Engineer: The target is O-methyltransferase 3 from Sesamum, possibly just one domain of it: MEMIKQEPSSELLEAEAHIWNQVFSYINSMSLKCVTELGIPEIIGKHGRPMTLTELVDALPGLDRAKADHVRRLMRTVVHSGFFVLEKIDSSDEQGYSITPASRLLIGDHPMSMKAFVLSQLDPILTEPWQHLSR

The starting binder is a nanobody, numbered sequentially along its chain: QVQLVESGGGLVQAGGTLKLSCAASGSISDLNRIAWYRQAPGKQRELVASINFIDSEYYADSVKGRFTISKDNAENTLYLRMNSLKPEDTAVYYCKAVRARGTPIPDYWGQGTQVTVSS

Here is the predicted structure of the unmutated complex.
Amino acid sequence: MEMIKQEPSSELLEAEAHIWNQVFSYINSMSLKCVTELGIPEIIGKHGRPMTLTELVDALPGLDRAKADHVRRLMRTVVHSGFFVLEKIDSSDEQGYSITPASRLLIGDHPMSMKAFVLSQLDPILTEPWQHLSR
Amino acid sequence: QVQLVESGGGLVQAGGTLKLSCAASGSISDLNRIAWYRQAPGKQRELVASINFIDSEYYADSVKGRFTISKDNAENTLYLRMNSLKPEDTAVYYCKAVRARGTPIPDYWGQGTQVTVSS
Repeated sequence: MEMIKQEPSSELLEAEAHIWNQVFSYINSMSLKCVTELGIPEIIGKHGRPMTLTELVDALPGLDRAKADHVRRLMRTVVHSGFFVLEKIDSSDEQGYSITPASRLLIGDHPMSMKAFVLSQLDPILTEPWQHLSR
Repeated sequence: QVQLVESGGGLVQAGGTLKLSCAASGSISDLNRIAWYRQAPGKQRELVASINFIDSEYYADSVKGRFTISKDNAENTLYLRMNSLKPEDTAVYYCKAVRARGTPIPDYWGQGTQVTVSS
């Protein structure tokens, strides 16, 4: 008597990885759109030192401390994709976010700013028809 | 390998002015930020002022309006102009460099320069 065991082939694992990469690309793109719309690159860049999560939440209009976890998860995504870094502020263990050259380009007063490009290319008007196409 | 050398400290009477310098062994234009910290006897090291790579400045509340941070990228030097000094500003002042992202580089501290403000 022999048990049938399904082992993923190399092709199946690569196919699954391809699907995951597309899903992550969408999540990364939407997270980039969100931080850009909220003005987070401007807020963090003007702070002059690493900005704590609490300071960032307090600086965001229309968001309260109850939504801090949502901002933390958003920032984790854009730190992972290289737009911000999380680093120590002083000799304590307190950490804050700093901009990178990539998120510097999302600040609207830079001569080479890509803020308008990101907002226009990821606008729901350009993506919403695709969602309606599927039922 | 990054070396930071502070200078310009000394003894000054209350109300006086000092200008601290921090010379870096490499280009400071590549740094994410560079900052001044101080440590008074028996206290923790605290951030005094910082300037990031887009030239945004931060000042601790205790020094705001009295201290000015600046940098000279051509000379690879960070400055702290300290006006209206108080005895509470007495501390060893340290320069700290934070490298740009892309390489895992530890933060570097200078050796420090003593500032003593007498009443």

Where does it sit?

Analyst: Its CDR2 lies against target residues G45 to R49 and I99 to R104, where helices meet loops. CDR1 reaches the target's E87 and I99, and the framework meets the loop around D90. Every structure and ranking here is a prediction, with no measured affinity behind it.

Engineer: Take N to H at binder position 32, with E to T at 57. N32 hydrogen-bonds to the target's I99 backbone, while E57 grazes H47 and G48.

Analyst: This mutant ranks lower. H32 trades the backbone bond for one to target E87 and rests on S98, while T57 stays peripheral. The lost bond may be the cost.

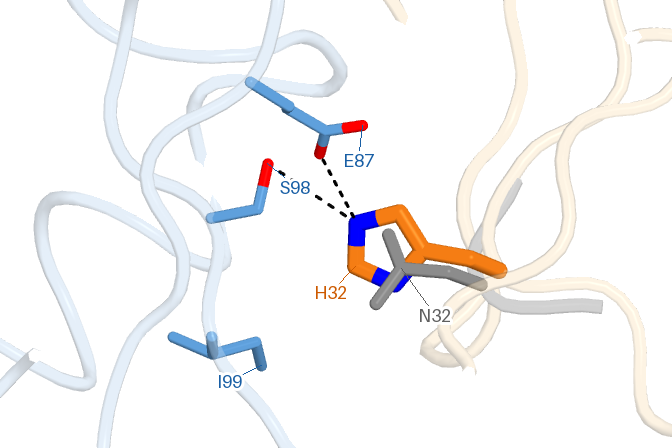
N to H at 32 beside target E87, S98 and I99, with the old side chain gray, the new one orange and the target blue. Only one of the repeated predictions is pictured each time, with dashes for its possible hydrogen bonds; the description keeps to bonds found in a majority of the models.

Engineer: What about N to Y at 52 and Y to L at 58? N52 bonds to the target's G45 backbone, and Y58 lies against G48 and R49.

Analyst: It ranks far lower, with no reliable pose to read contacts from. Tyrosine may crowd position 52, or leucine may cover too little of the target loop.

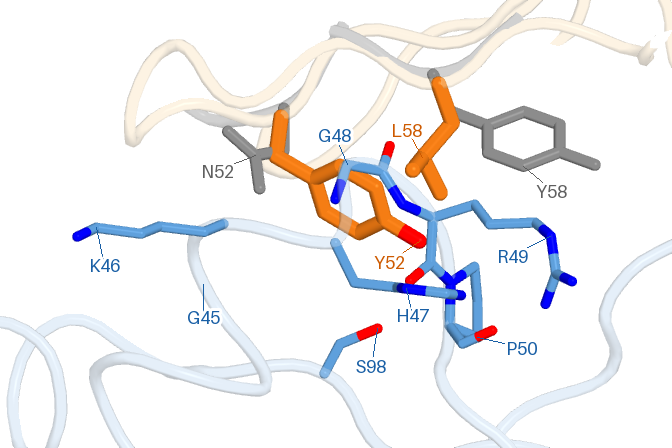
N to Y at 52 and Y to L at 58, laid onto the parent's pose near target G45 to P50.

Engineer: And S to G at 56, with I to L at 105? S56 bonds to the target's G45 backbone and touches K46; I105 has no lasting contact.

Analyst: The pair ranks higher and becomes the parent sequence. G56 only skims the target, and L105 makes no consistent contact. The binder's Y37 and R45 lose bonds to target I89 and S91, but Y37 gains a hydrogen bond and K96 a salt bridge to target D90, and Y58 meets H47. Glycine's flexibility might let the binder settle differently, though neither mutation is isolated.

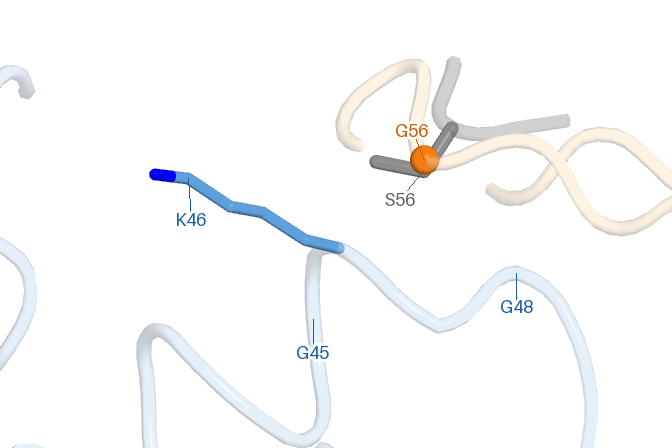
S to G at 56 beside target G45, K46 and G48.

Engineer: Consider S to T at 50 and K to A at 96. S50 bonds to the target's G48 backbone, and K96 makes that salt bridge.

Analyst: The ranking falls a long way, and the pose is uncertain. Alanine cannot pair with target D90, and threonine's extra methyl may crowd G48. Either could be responsible.

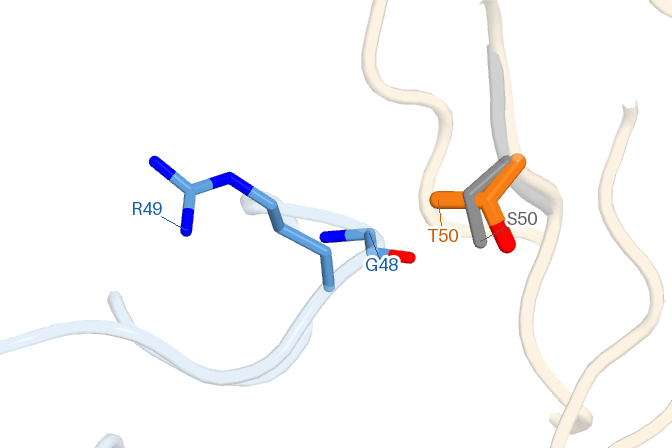
S to T at 50, laid onto the parent's pose near target G48 and R49.

Engineer: Suppose E to T at 57 comes with R to K at binder position 99. E57 brushes target K46 to G48, and R99 has no stable contact.

Analyst: That ranks higher, so both enter the parent sequence. Neither residue gains a contact, but the binder's L105 now packs against target V85, while Y58 loses a hydrogen bond to R49. The hydrophobic contact may help, though its link to these mutations is unclear.

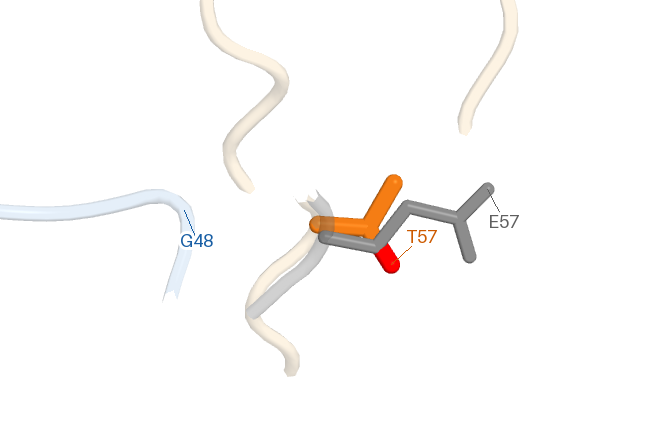
E to T at 57 beside target G48.

Engineer: How about G back to S at 56, and L to N at 105? G56 skims target G45, K46 and G48, and L105 sits on V85.

Analyst: This one ranks much lower. S56 regains its bond to target G45, and the framework's bonds to I89 and S91 return. However, Y37 loses its bond to D90, and polar N105 leaves V85. I infer that the restored bonds are worth less than what they replace.

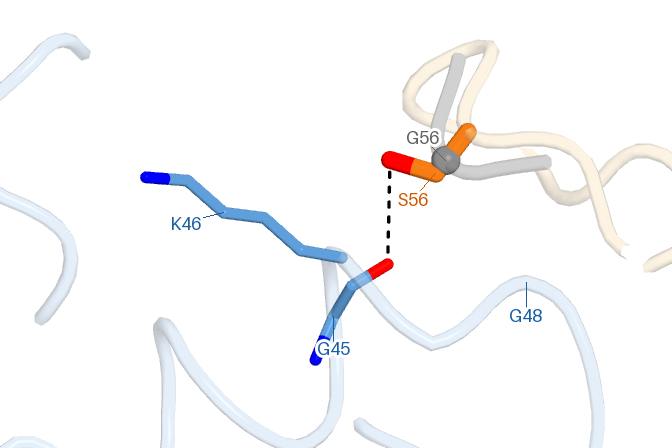
G to S at 56 beside target G45, K46 and G48.

Engineer: What of I to T at 51 and Y to F at 58? I51 just reaches target G48, while Y58 covers G48 and R49.

Analyst: The ranking is about level, and the parent sequence stays. T51 remains marginal, F58 covers target H47 to R49, and the binder's F53 slips off P101. The ring at 58 seems to matter more than its hydroxyl.

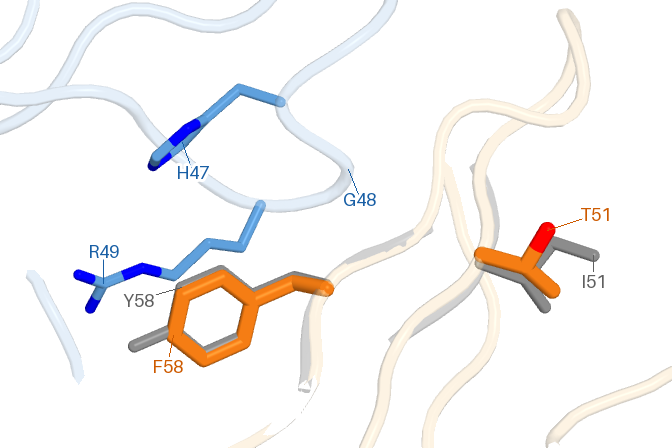
Y to F at 58 and I to T at 51 beside target H47, G48 and R49.

Engineer: Now F to M at 53, with T to S at 57. F53 packs against target I99, T100, P101 and R104; T57 grazes K46 to G48.

Analyst: The mutant ranks far lower. M53 misses P101, although its backbone bonds to R104 and the binder's I54 reaches target I107. S57 remains peripheral. A flexible chain may fill this patch less well than a flat ring.

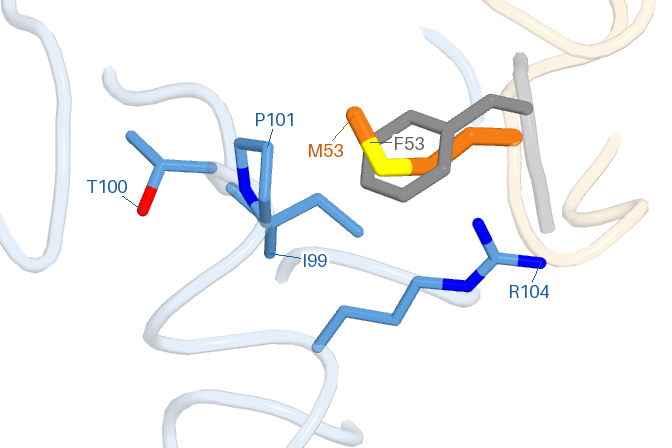
F to M at 53 beside target I99, T100, P101 and R104.

Engineer: And F to Y at 53, on that same patch, with N to T at 32, where N32 bonds to the target's I99 backbone?

Analyst: Together they rank well below the parent sequence. T32 loses the bond, probably for lack of reach. Y53 bonds to the target's T100 backbone but no longer packs on T100 or P101, so its hydroxyl may displace the ring.

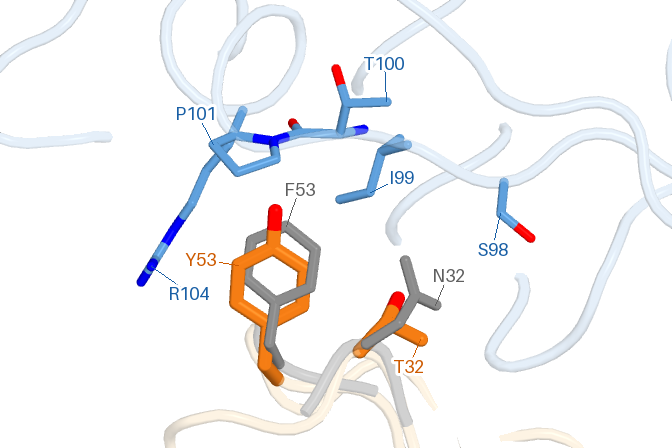
F to Y at 53 and N to T at 32 beside target S98 to P101 and R104.

Engineer: Take N to Q at 52 and G to H at 56. N52 bonds to the target's G45 backbone, which G56 skims.

Analyst: A large drop in rank follows, and the pose moves. Q52 bonds to the target's I99 backbone instead, the binder's N32 switches to E87, and Y37 loses its bond to D90. H56 makes only glancing contacts. The added bulk may push CDR2 out of place.

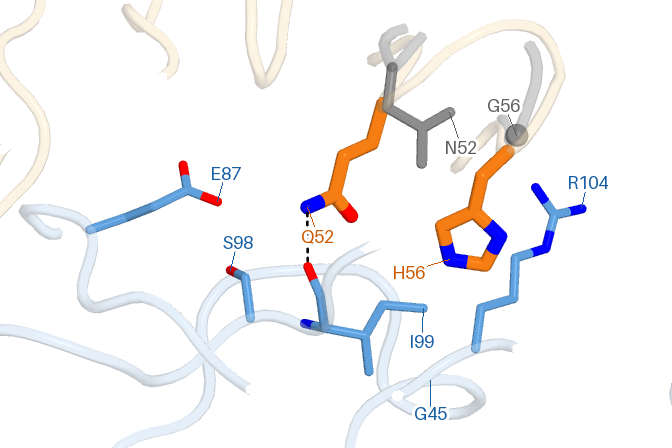
N to Q at 52 and G to H at 56, with the old binder laid onto the new pose near target G45, I99 and R104.

Engineer: What if N to H at 32 comes with L to P at 105? The old residues contact the target's I99 backbone and V85, respectively.

Analyst: It ranks much lower. H32 keeps the backbone bond here, but P105 leaves V85, and the binder's F53 loses T100 and P101. Proline may distort CDR3, or histidine may disturb the neighbouring packing.

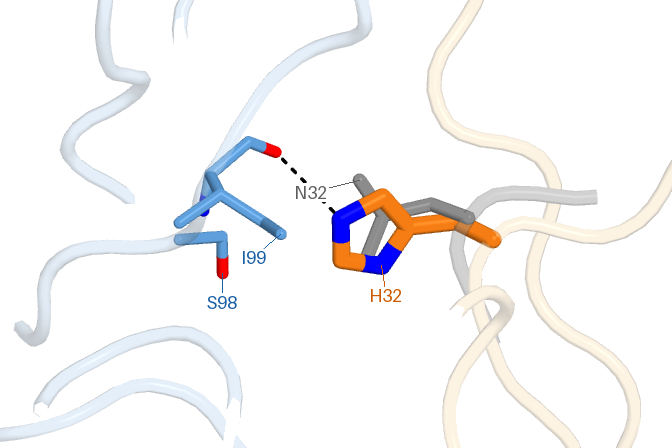
N to H at 32 beside target S98 and I99.

Engineer: Consider N to Y at 32 and I to V at 34. N32 has its bond to target I99, and I34 has no regular target contact.

Analyst: This also ranks far lower. Y32 keeps the bond and adds packing on target S98, V34 stays off the interface, and the binder's L105 loses V85. Preserving that bond appears insufficient, though the contacts do not explain so large a fall.

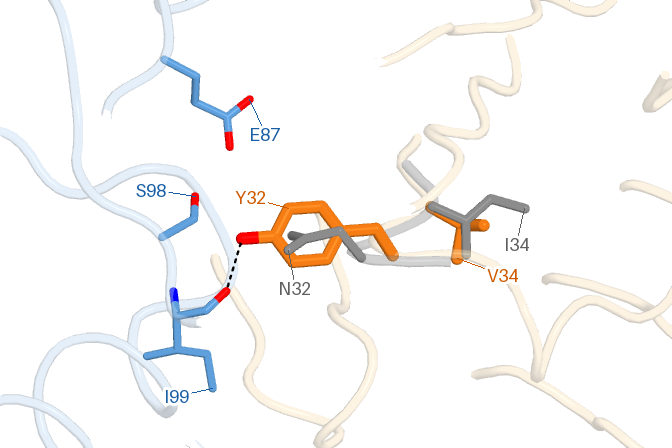
N to Y at 32 and I to V at 34 beside target E87, S98 and I99.

Engineer: How about I to V at 51 and F to L at 53? I51 grazes target G48, and F53 spans I99 to P101 and R104.

Analyst: The parent sequence ranks far above it. V51 stays marginal, while L53, like methionine, misses P101. The binder's I54 reaches target I107, but Y37 loses its bond to D90. Hydrophobicity without the ring's shape seems inadequate.

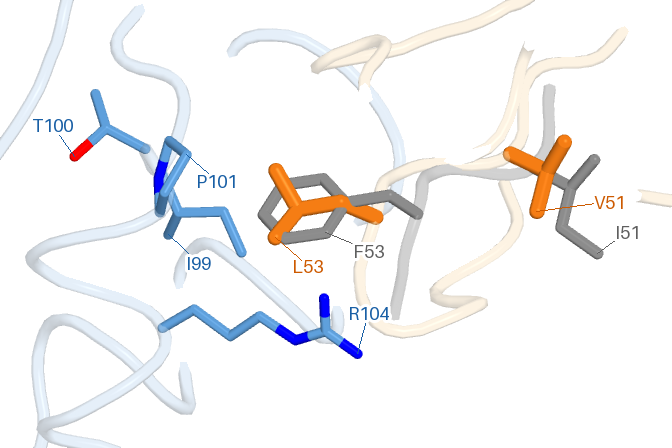
F to L at 53 and I to V at 51 beside target I99, T100, P101 and R104.

Engineer: And R to V at 33, with F to W at 53? R33 forms a salt bridge with target E87 and lies on P50, while F53 covers its usual patch.

Analyst: The rank is sharply lower. W53 retains phenylalanine's contacts, but V33 merely brushes target G48. The binder's N32, L47 and L105 also lose their partners. The missing salt bridge is a plausible cause, although tryptophan's bulk may contribute.

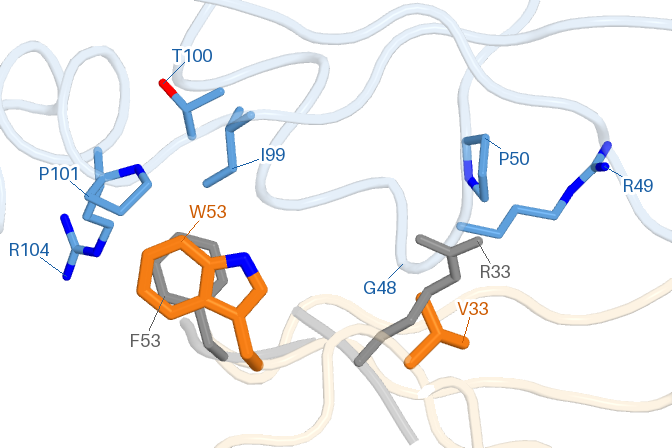
F to W at 53 and R to V at 33 beside target G48 to P50, I99 to P101 and R104.

Engineer: What about S to T at 50 and N to H at 52? The old residues bond to the target backbone at G48 and G45, respectively.

Analyst: This mutant ranks far lower, with a shifted pose. Both bonds vanish, H52 leans on target I99, and the binder's F53 loses I99 and T100. Small polar side chains probably fit best against these glycines, whose backbones are exposed.

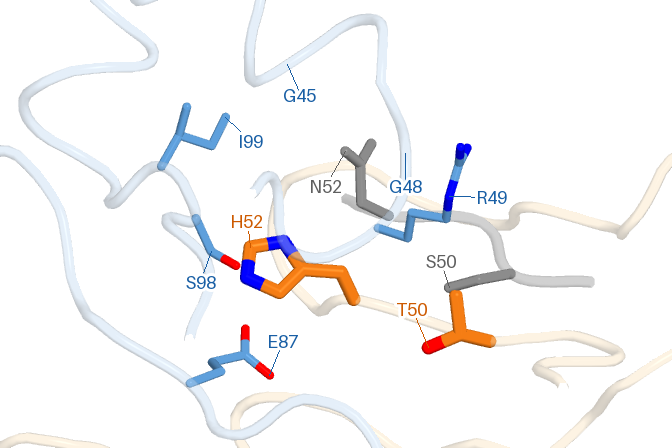
N to H at 52 and S to T at 50 near target G45, G48, R49 and I99.

Engineer: Which design ranks highest overall?

Analyst: The one with S to G at 56, E to T at 57, R to K at 99 and I to L at 105. It ranks far higher than the start, with a confidently predicted interface: QVQLVESGGGLVQAGGTLKLSCAASGSISDLNRIAWYRQAPGKQRELVASINFIDGTYYADSVKGRFTISKDNAENTLYLRMNSLKPEDTAVYYCKAVKARGTPLPDYWGQGTQVTVSS

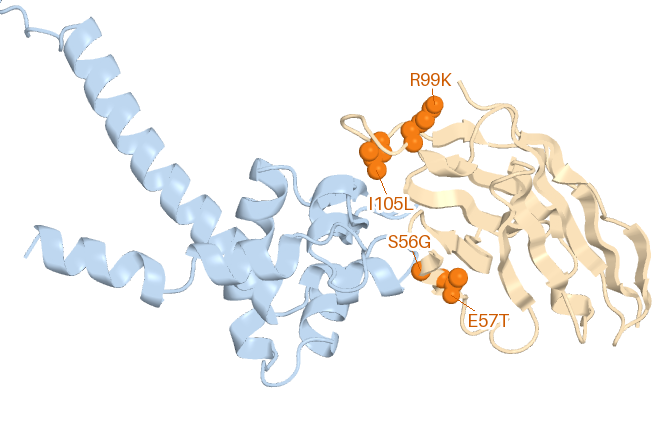
The final complex, with the target pale blue, the binder pale orange and the changed side chains as orange spheres.

Engineer: So what does this target want from a binder?

Analyst: The predictions favor short hydrogen-bonding side chains facing its backbone: binder N32 to I99, S50 to G48 and N52 to G45. They favor F53, alongside I54, on the target's I99 to R104 patch, and an aromatic ring at 58 over G48 and R49. Binder R33 pairs with target E87, Y37 bonds to D90, and L105 supplies hydrophobic packing on V85, with glycine preferred at 56.

They argue against extra bulk at 32, 50, 52 and 56, replacing F53, removing the positive charge at 33 or 96, and asparagine or proline at 105. Because the mutations come in pairs, each single-position preference remains an inference.